The target was a 4'-phosphopantetheinyl transferase superfamily protein from Flavobacterium.

Target sequence: MIGNDIVDLALAKKESNWNRQRFLDKVFTPLEQKRIQNSRNPEHIVWQFWTMKESCYKIQNRRSGERIFNPIQYECFQNTVTFEDIVFYTKTQLTSDFIYTIATTSPDDFDCVFHLDNRDNITKIDGFPFWNCYFKNKINPASITHHGRFEKLISLEK

Starting minibinder sequence: MTTATYKDGVLEARDGDRVRRFTIKSEEEAQEVMAQAPGIDISMLPVLVLSLVDEDVVISPDY

In silico complex, binder last:
């Protein structure tokens, strides 16, 4: 299973009051808030944790039908996210322009993730995106994320 | 441009073929979200909603 999430940093700065205590308290655990407060760039840590939580929620919704996204329940630690008894694995790319996270259900799955250039072979089945590998006559899970200037499309081939 | 409507406890936000749904029980809180939604990319609407709404919110994923 895979999920992804991207934040356009310039657009997010215009769209959010990320440093409001009410927002921080609702989204981030006390430990996460401590990491945000102690960072030299708190805004980047906020969006890193946000993209980690969103990426994992997309997996959880797809996997189990979880309808409620309560971000504080998705606890970020190093390169993992824990929701109840489930552990997810993440990789985050930070640039000056965006923060982009990929989440998987197994650390070995990262070697099997591939990027897509376009939506041509992506179809939705029950609202969930899939990539059609016509060479192998196989349907693979896909994930799509878009914010501002950026769009990322990935699939998982095992 | 993000547009939003509210009916039967569900705020539905739309930008072209992108759709997100938020279950918000309070009409007053939903109206506050709708007033601000046009200025916000649909992928960031959960941030706005979680900032404005006190209750638990059902949020659809951004697929």
């Amino acid at each position: 299973m895979i999920g992804n999430d991207i934040v356009d940093l310039a657009l997010a700065k215009k769209e959010s009051n990320w440093n409001r205590q009410r927002f921080l308290d609702k989204v981030f655990t006390p430990l996460e808030q401590k990491r945000i407060q102690n960072s030299r760039n708190p805004e980047h840590i906020v969006w890193q944790f946000w993209t980690m939580k969103e990426s994992c929620y997309k997996i959880q919704n797809r996997r189990s039908g979880e309808r409620i996204f309560n971000p504080i329940q998705y606890e970020c630690f190093q390169n993992t996210v824990t929701f109840e008894d489930i552990v997810f694995y993440t990789k985050t790319q930070l640039t000056s322009d965006f923060i982009y996270t990929i989440a998987t259900t197994s650390p070995d799955d990262f070697d099997c993730v591939f990027h897509l250039d376009n939506r041509d072979n992506i179809t939705k089945i029950d609202g969930f995106p899939f990539w059609n590998c016509y060479f192998k006559n196989k349907i693979n899970p896909a994930s799509i994320t878009h914010h501002g200037r950026f769009e990322k499309l990935i699939s998982l081939e095992k | 441009m993000t547009t939003a409507t509210y009916k039967d406890g569900v705020l539905e936000a739309r930008d072209g073929d992108r759709v997100r749904r938020f279950t918000i029980k309070s009409e007053e809180e939903a109206q506050e979200v709708m007033a601000q939604a046009p200025g916000i990319d649909i992928s960031m609407l959960p941030v706005l909603v979680l900032s404005l709404v006190d209750e638990d919110v059902v949020i659809s994923p951004d697929y």

All structures and binding changes described here were predicted by computation, and none was measured.

## Step 1: P46->K

Binder P46, in helix 2, rested against target W50. Replacing it with lysine was predicted to be very damaging, and the starting design remained the reference. The variant could not be placed reliably on the target. A long, charged side chain probably suited this aromatic surface much less than proline's compact ring.

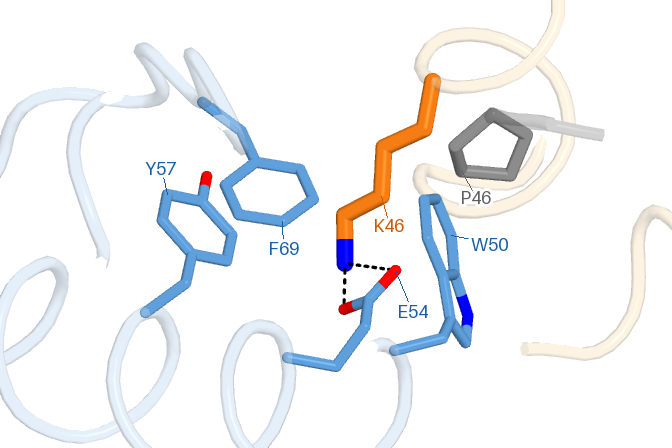
P46->K near target W50, E54, Y57 and F69, with the old side chain gray, the new one orange and target residues blue. Each close-up shows one of several predicted models, with close polar atoms joined by dashes; the text follows the consensus of the predictions, so the two can differ.

## Step 2: R20->M

Binder R20, in strand 3, formed a salt bridge with target E54. Methionine gave a predicted gain, and this variant became the reference. M20 had no lasting target contact, but binder I59 gained a backbone hydrogen bond with target F69, and binder S60 bonded to the backbone of target R67. Giving up the salt bridge may have let strand 4 settle better.

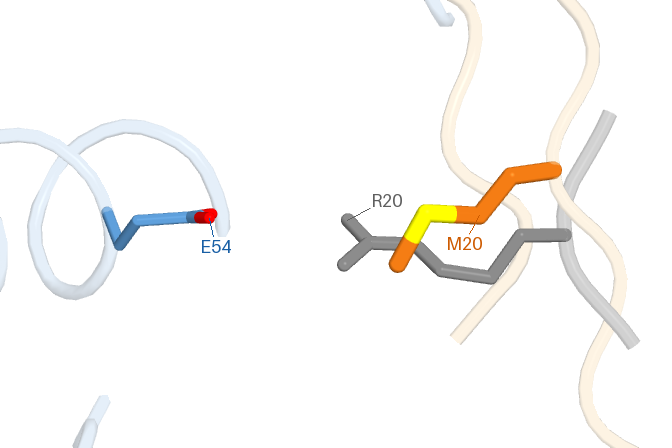
Binder R20->M beside target E54.

## Step 3: L50->W and L52->W

In helix 2, binder L50 lay against target K26 and W50, while the L52 backbone hydrogen-bonded to target R22. The two tryptophans brought a large predicted loss and were dropped. Position 52 kept its bond, and position 50 additionally reached target V27 and P71. The rings may have been too bulky despite the added contact, though neither was tested alone.

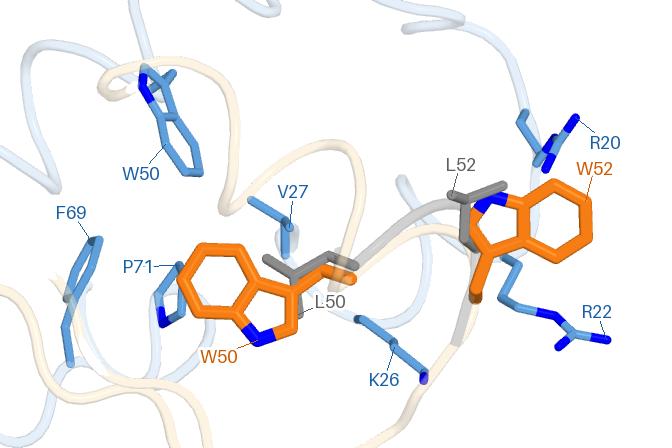
Binder L50->W and L52->W among target R22, K26, V27, W50 and P71.

## Step 4: R18->H

Binder R18, in strand 3, only grazed target H146. Histidine was predicted to be tolerated, and the reference stayed unchanged. H18 held no stable contact, suggesting that the arginine had contributed little.

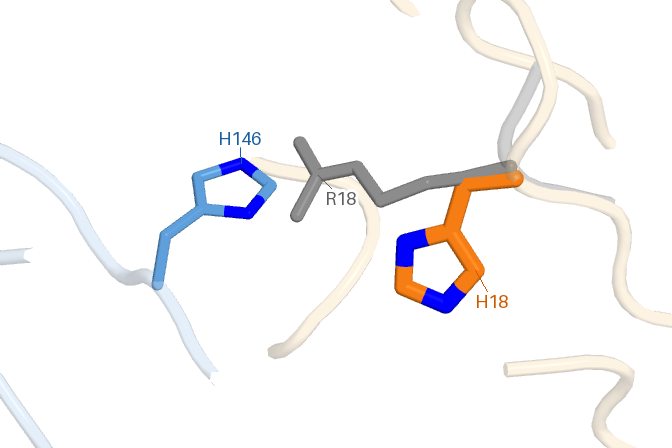
R18->H near target H146.

## Step 5: I59->T

Binder I59, in strand 4, packed against target F69 and shared a backbone hydrogen bond with it. Threonine was disfavored by the calculation and was not kept. Its backbone bonded instead to target Y57 and R67. The smaller, polar side chain was probably less able to hold the strand against the phenyl ring.

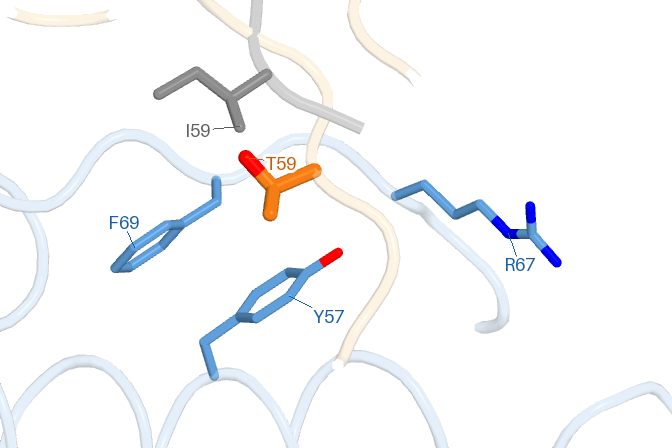
I59->T with target Y57, R67 and F69.

## Step 6: D56->I

Binder D56 sat in a loop with no persistent target contact. The predicted effect of isoleucine was negative, so aspartate stayed. I56 found no partner either, but the backbones of binder S51 and E55 lost hydrogen bonds to target R20 and K26, respectively. A branched, hydrophobic residue may have reshaped the loop.

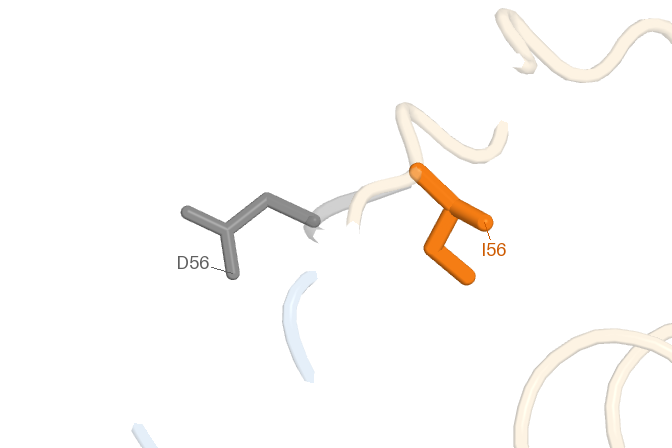
D56->I, with the old binder overlaid on the new pose and no target residue close enough to draw.

## Step 7: G39->S and D54->E

Binder G39, in helix 1, brushed target E15. Binder loop residue D54 made a salt bridge with target R22 and a backbone hydrogen bond to target K26. The pair was predicted to be advantageous and entered the reference. S39 still only brushed E15, while binder E54 kept the backbone bond and lay against R22 without the salt bridge. These contacts did not explain the gain.

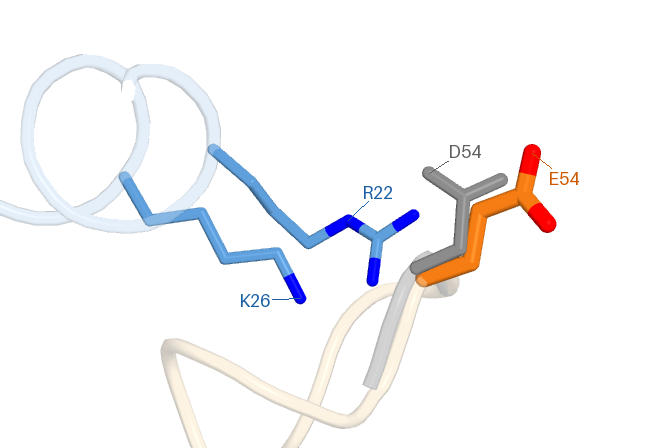
Binder D54->E beside target R22 and K26.

## Step 8: E55->D and D62->L

Binder loop residue E55 bonded through its backbone to target K26, and D62, in strand 4, lay against target R67 in a salt bridge. The calculation favored the two substitutions, and both were carried forward. D55 kept its bond, while L62 packed against R67 and bonded to it through the backbone. Leucine may have suited the arginine's aliphatic stem, but the gain could not be assigned to either substitution.

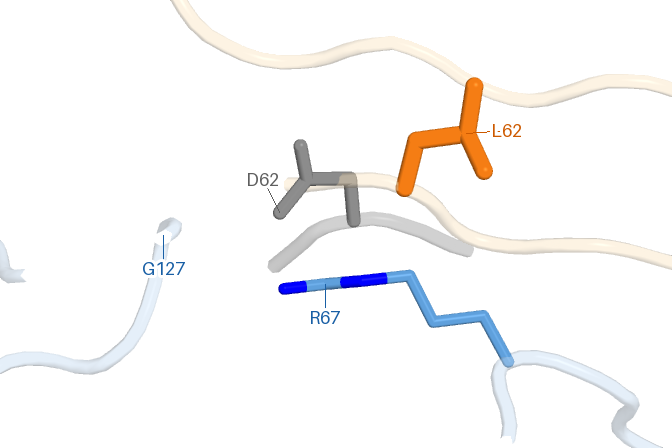
D62->L with target R67 and G127.

## Step 9: V53->E and P61->N

Binder loop residue V53 made a backbone hydrogen bond to target K26. Binder P61, in strand 4, sat against target Y57 and F69, with a backbone bond to Y57. The predicted effect was strongly negative, and the reference stood. E53 kept its bond, but binder N61 only skimmed target Y57 and R67, and neighboring S60 and L62 lost their bonds to R67. Losing proline's fit against the aromatic rings, adding charge at 53, or both could have been responsible.

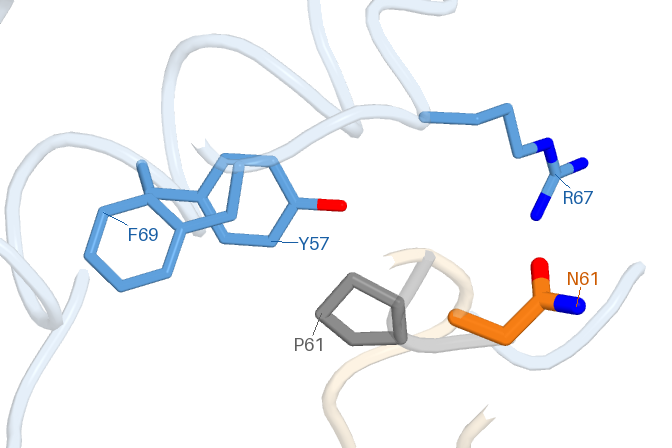
Binder P61->N near target Y57, R67 and F69.

## Step 10: R18->E and I59->F

Binder R18 lightly touched target H146, and binder I59 lay against target F69. Changing both gave a large predicted loss, so neither change was kept. E18 hydrogen-bonded to H146 and F59 additionally reached target P71, but binder D55 and L62 lost their backbone bonds to the target. The larger ring may have displaced strand 4, although a cost from glutamate could not be excluded.

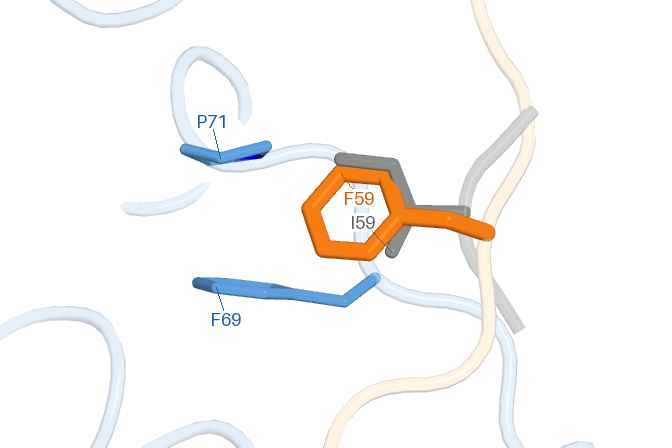
I59->F beside target F69 and P71.

## Step 11: T23->I and V53->Q

Binder T23, in strand 3, had no regular target partner, whereas the V53 backbone bonded to target K26. The pair was strongly disfavored by the calculation and discarded. I23 stayed out of contact and Q53 kept the bond, while binder L62 lost its bond to target R67. Contacts at the substituted positions offered no explanation.

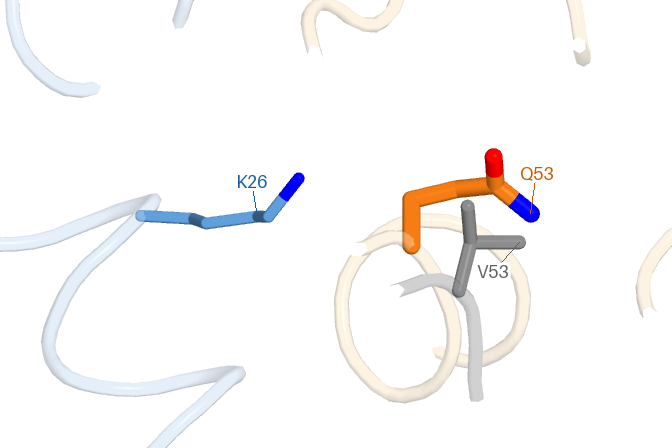
V53->Q beside target K26.

## Step 12: S39->Q

Binder S39, in helix 1, made only glancing contact with target E15. Glutamine was predicted to be tolerated, and serine remained in the reference. Q39 touched E15 just as lightly, so this position probably lay at the margin of the interface.

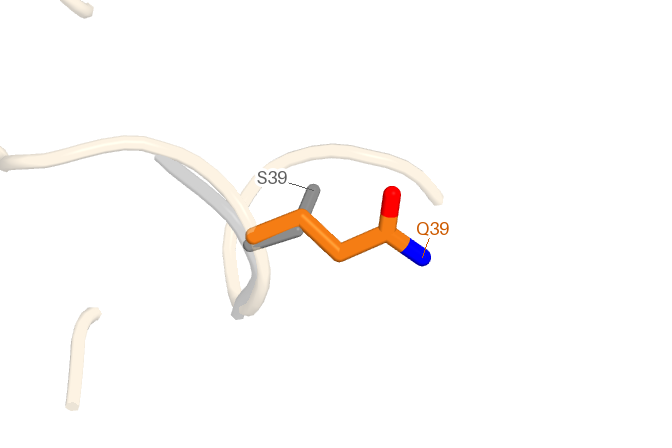
S39->Q, with no target residue near enough to draw.

## Step 13: V10->E and M20->R

Neither binder V10, in strand 2, nor M20, in strand 3, consistently touched the target. Their replacement was predicted to be very damaging and was rejected. E10 made no contact. Binder R20 recovered its salt bridge with target E54, while binder S51 and S60 lost hydrogen bonds to target R20 and R67, respectively. Step 2 pointed to the arginine as a likely cause.

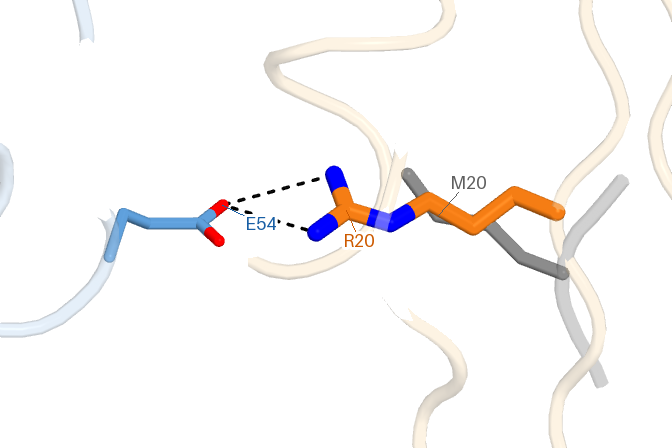
Binder M20->R near target E54.

## Step 14: V53->Q

Binder V53, with its backbone bond to target K26, was now changed alone. The predicted loss was large, and valine stayed. Q53 kept the bond, but binder I40 left target E15 and binder L62 lost its bond to target R67. This substitution was enough to account for step 11. Valine's compact, nonpolar side chain may have supported the loop's shape.

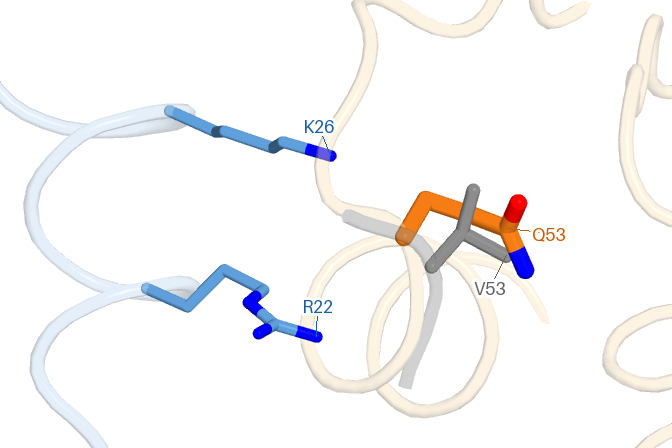
V53->Q with target R22 and K26.

## Step 15: M20->R and V53->Q

Binder M20 lacked a stable target partner, and V53 bonded to target K26. The calculation strongly disfavored the combination, leaving the reference intact. Binder R20 again paired with target E54, Q53 only grazed target R22 and K26, and binder V47 came away from target W50. The salt bridge apparently could not offset a disturbed loop.

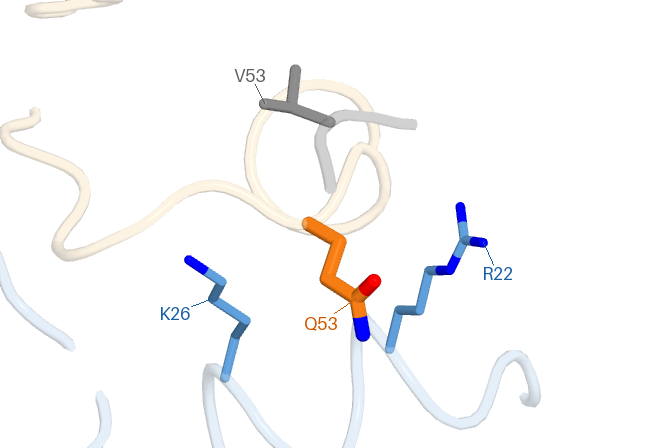
V53->Q near target R22 and K26.

## Step 16: I59->V and Y63->F

In strand 4, binder I59 contacted target F69, and Y63 rested on target G127. The predicted effect was negative, and both original residues stayed. V59 retained the packing and backbone bond with F69, but F63 only skimmed target N61, R67 and G127. Removing a methyl group, a hydroxyl or both may have loosened the strand.

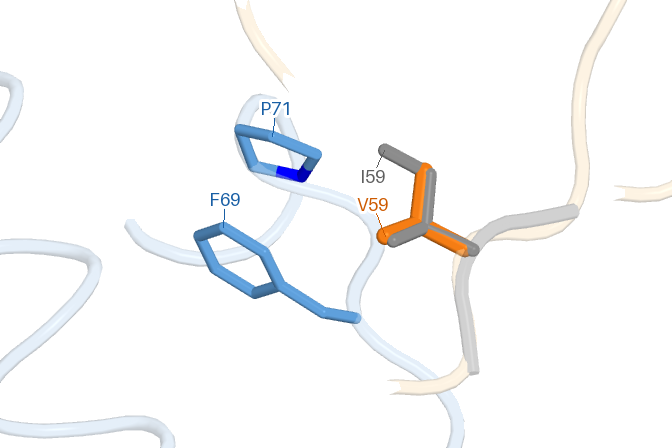
I59->V beside target F69 and P71.

## Step 17: V10->E and V53->Q

Binder V10 made no lasting target contact, while the V53 backbone held target K26. This pair produced a large predicted loss and was set aside. Contacts at both positions were unchanged, but binder I59, S60 and P61 lost interactions with target F69 or R67. A disturbance at 53 may have spread to strand 4, and the role of E10 remained unresolved.

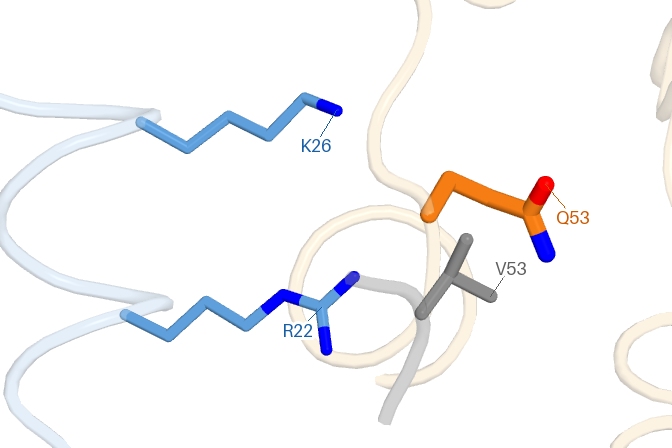
V53->Q alongside target R22 and K26.

## Step 18: M20->R

Binder M20, without a regular target contact, was changed alone. Arginine was predicted to be very damaging, so methionine remained. The salt bridge to target E54 returned, while binder S51, I59 and S60 lost hydrogen bonds and binder D41 approached the like-charged target E15. The ion pair probably came at the price of a poorer overall pose.

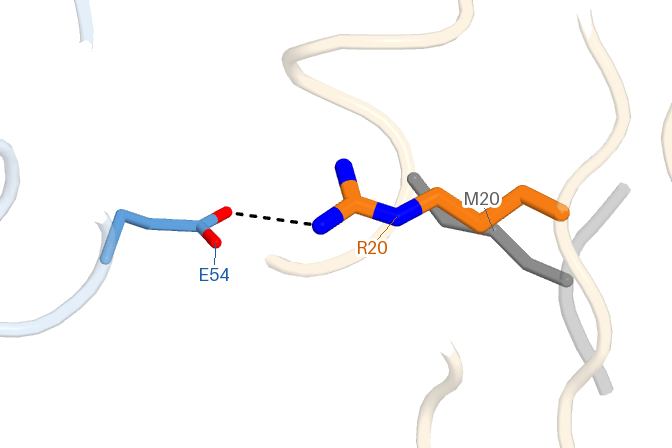
Binder M20->R with target E54.

## Step 19: A35->E and L62->D

Binder A35, in helix 1, had no stable target contact, while L62 packed against target R67 and bonded to it through the backbone. The pair was predicted to be tolerated but did not replace the reference. E35 found no partner, D62 restored the salt bridge with R67, and binder Y63 gained contacts with target E54, Y57 and K58. Charge pairing and nonpolar packing may have served about equally at 62.

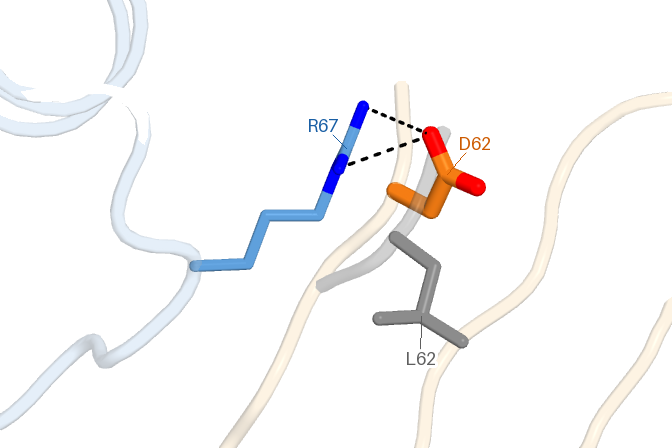
L62->D beside target R67.

## The resulting design

The best design came from step 8 and carried R20->M, G39->S, D54->E, E55->D and D62->L. It showed a large predicted gain over the start, with a confidently modelled interface.

Final sequence: MTTATYKDGVLEARDGDRVMRFTIKSEEEAQEVMAQAPSIDISMLPVLVLSLVEDDVVISPLY

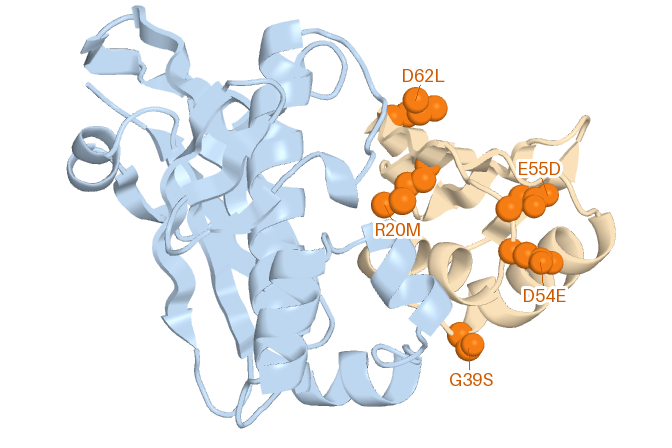
The final complex, with the target pale blue, the binder pale orange and side chains that differ from the start as orange spheres.

## What the predictions favored

The predictions favored compact, nonpolar side chains against the target's aromatic surfaces. In helix 2, binder M44, P46, V47 and L50 covered a patch formed by target F23, W47 and W50, although M44 and V47 were never varied. In strand 4, binder I59 and P61 met target F69 and Y57, with isoleucine the best residue tried at 59. Backbone hydrogen bonds tied this strand to the target and linked binder S51, L52, V53 and D55 to target R20, R22 and K26.

The calculation also preferred binder M20, V53 and D56, probably for their influence on shape and pose, while positions 18, 39 and 62 allowed some variety. It argued against lysine at 46, paired tryptophans at 50 and 52, glutamine at 53, isoleucine at 56 and threonine at 59. Arginine at 20 was disfavored in every comparison, despite its salt bridge.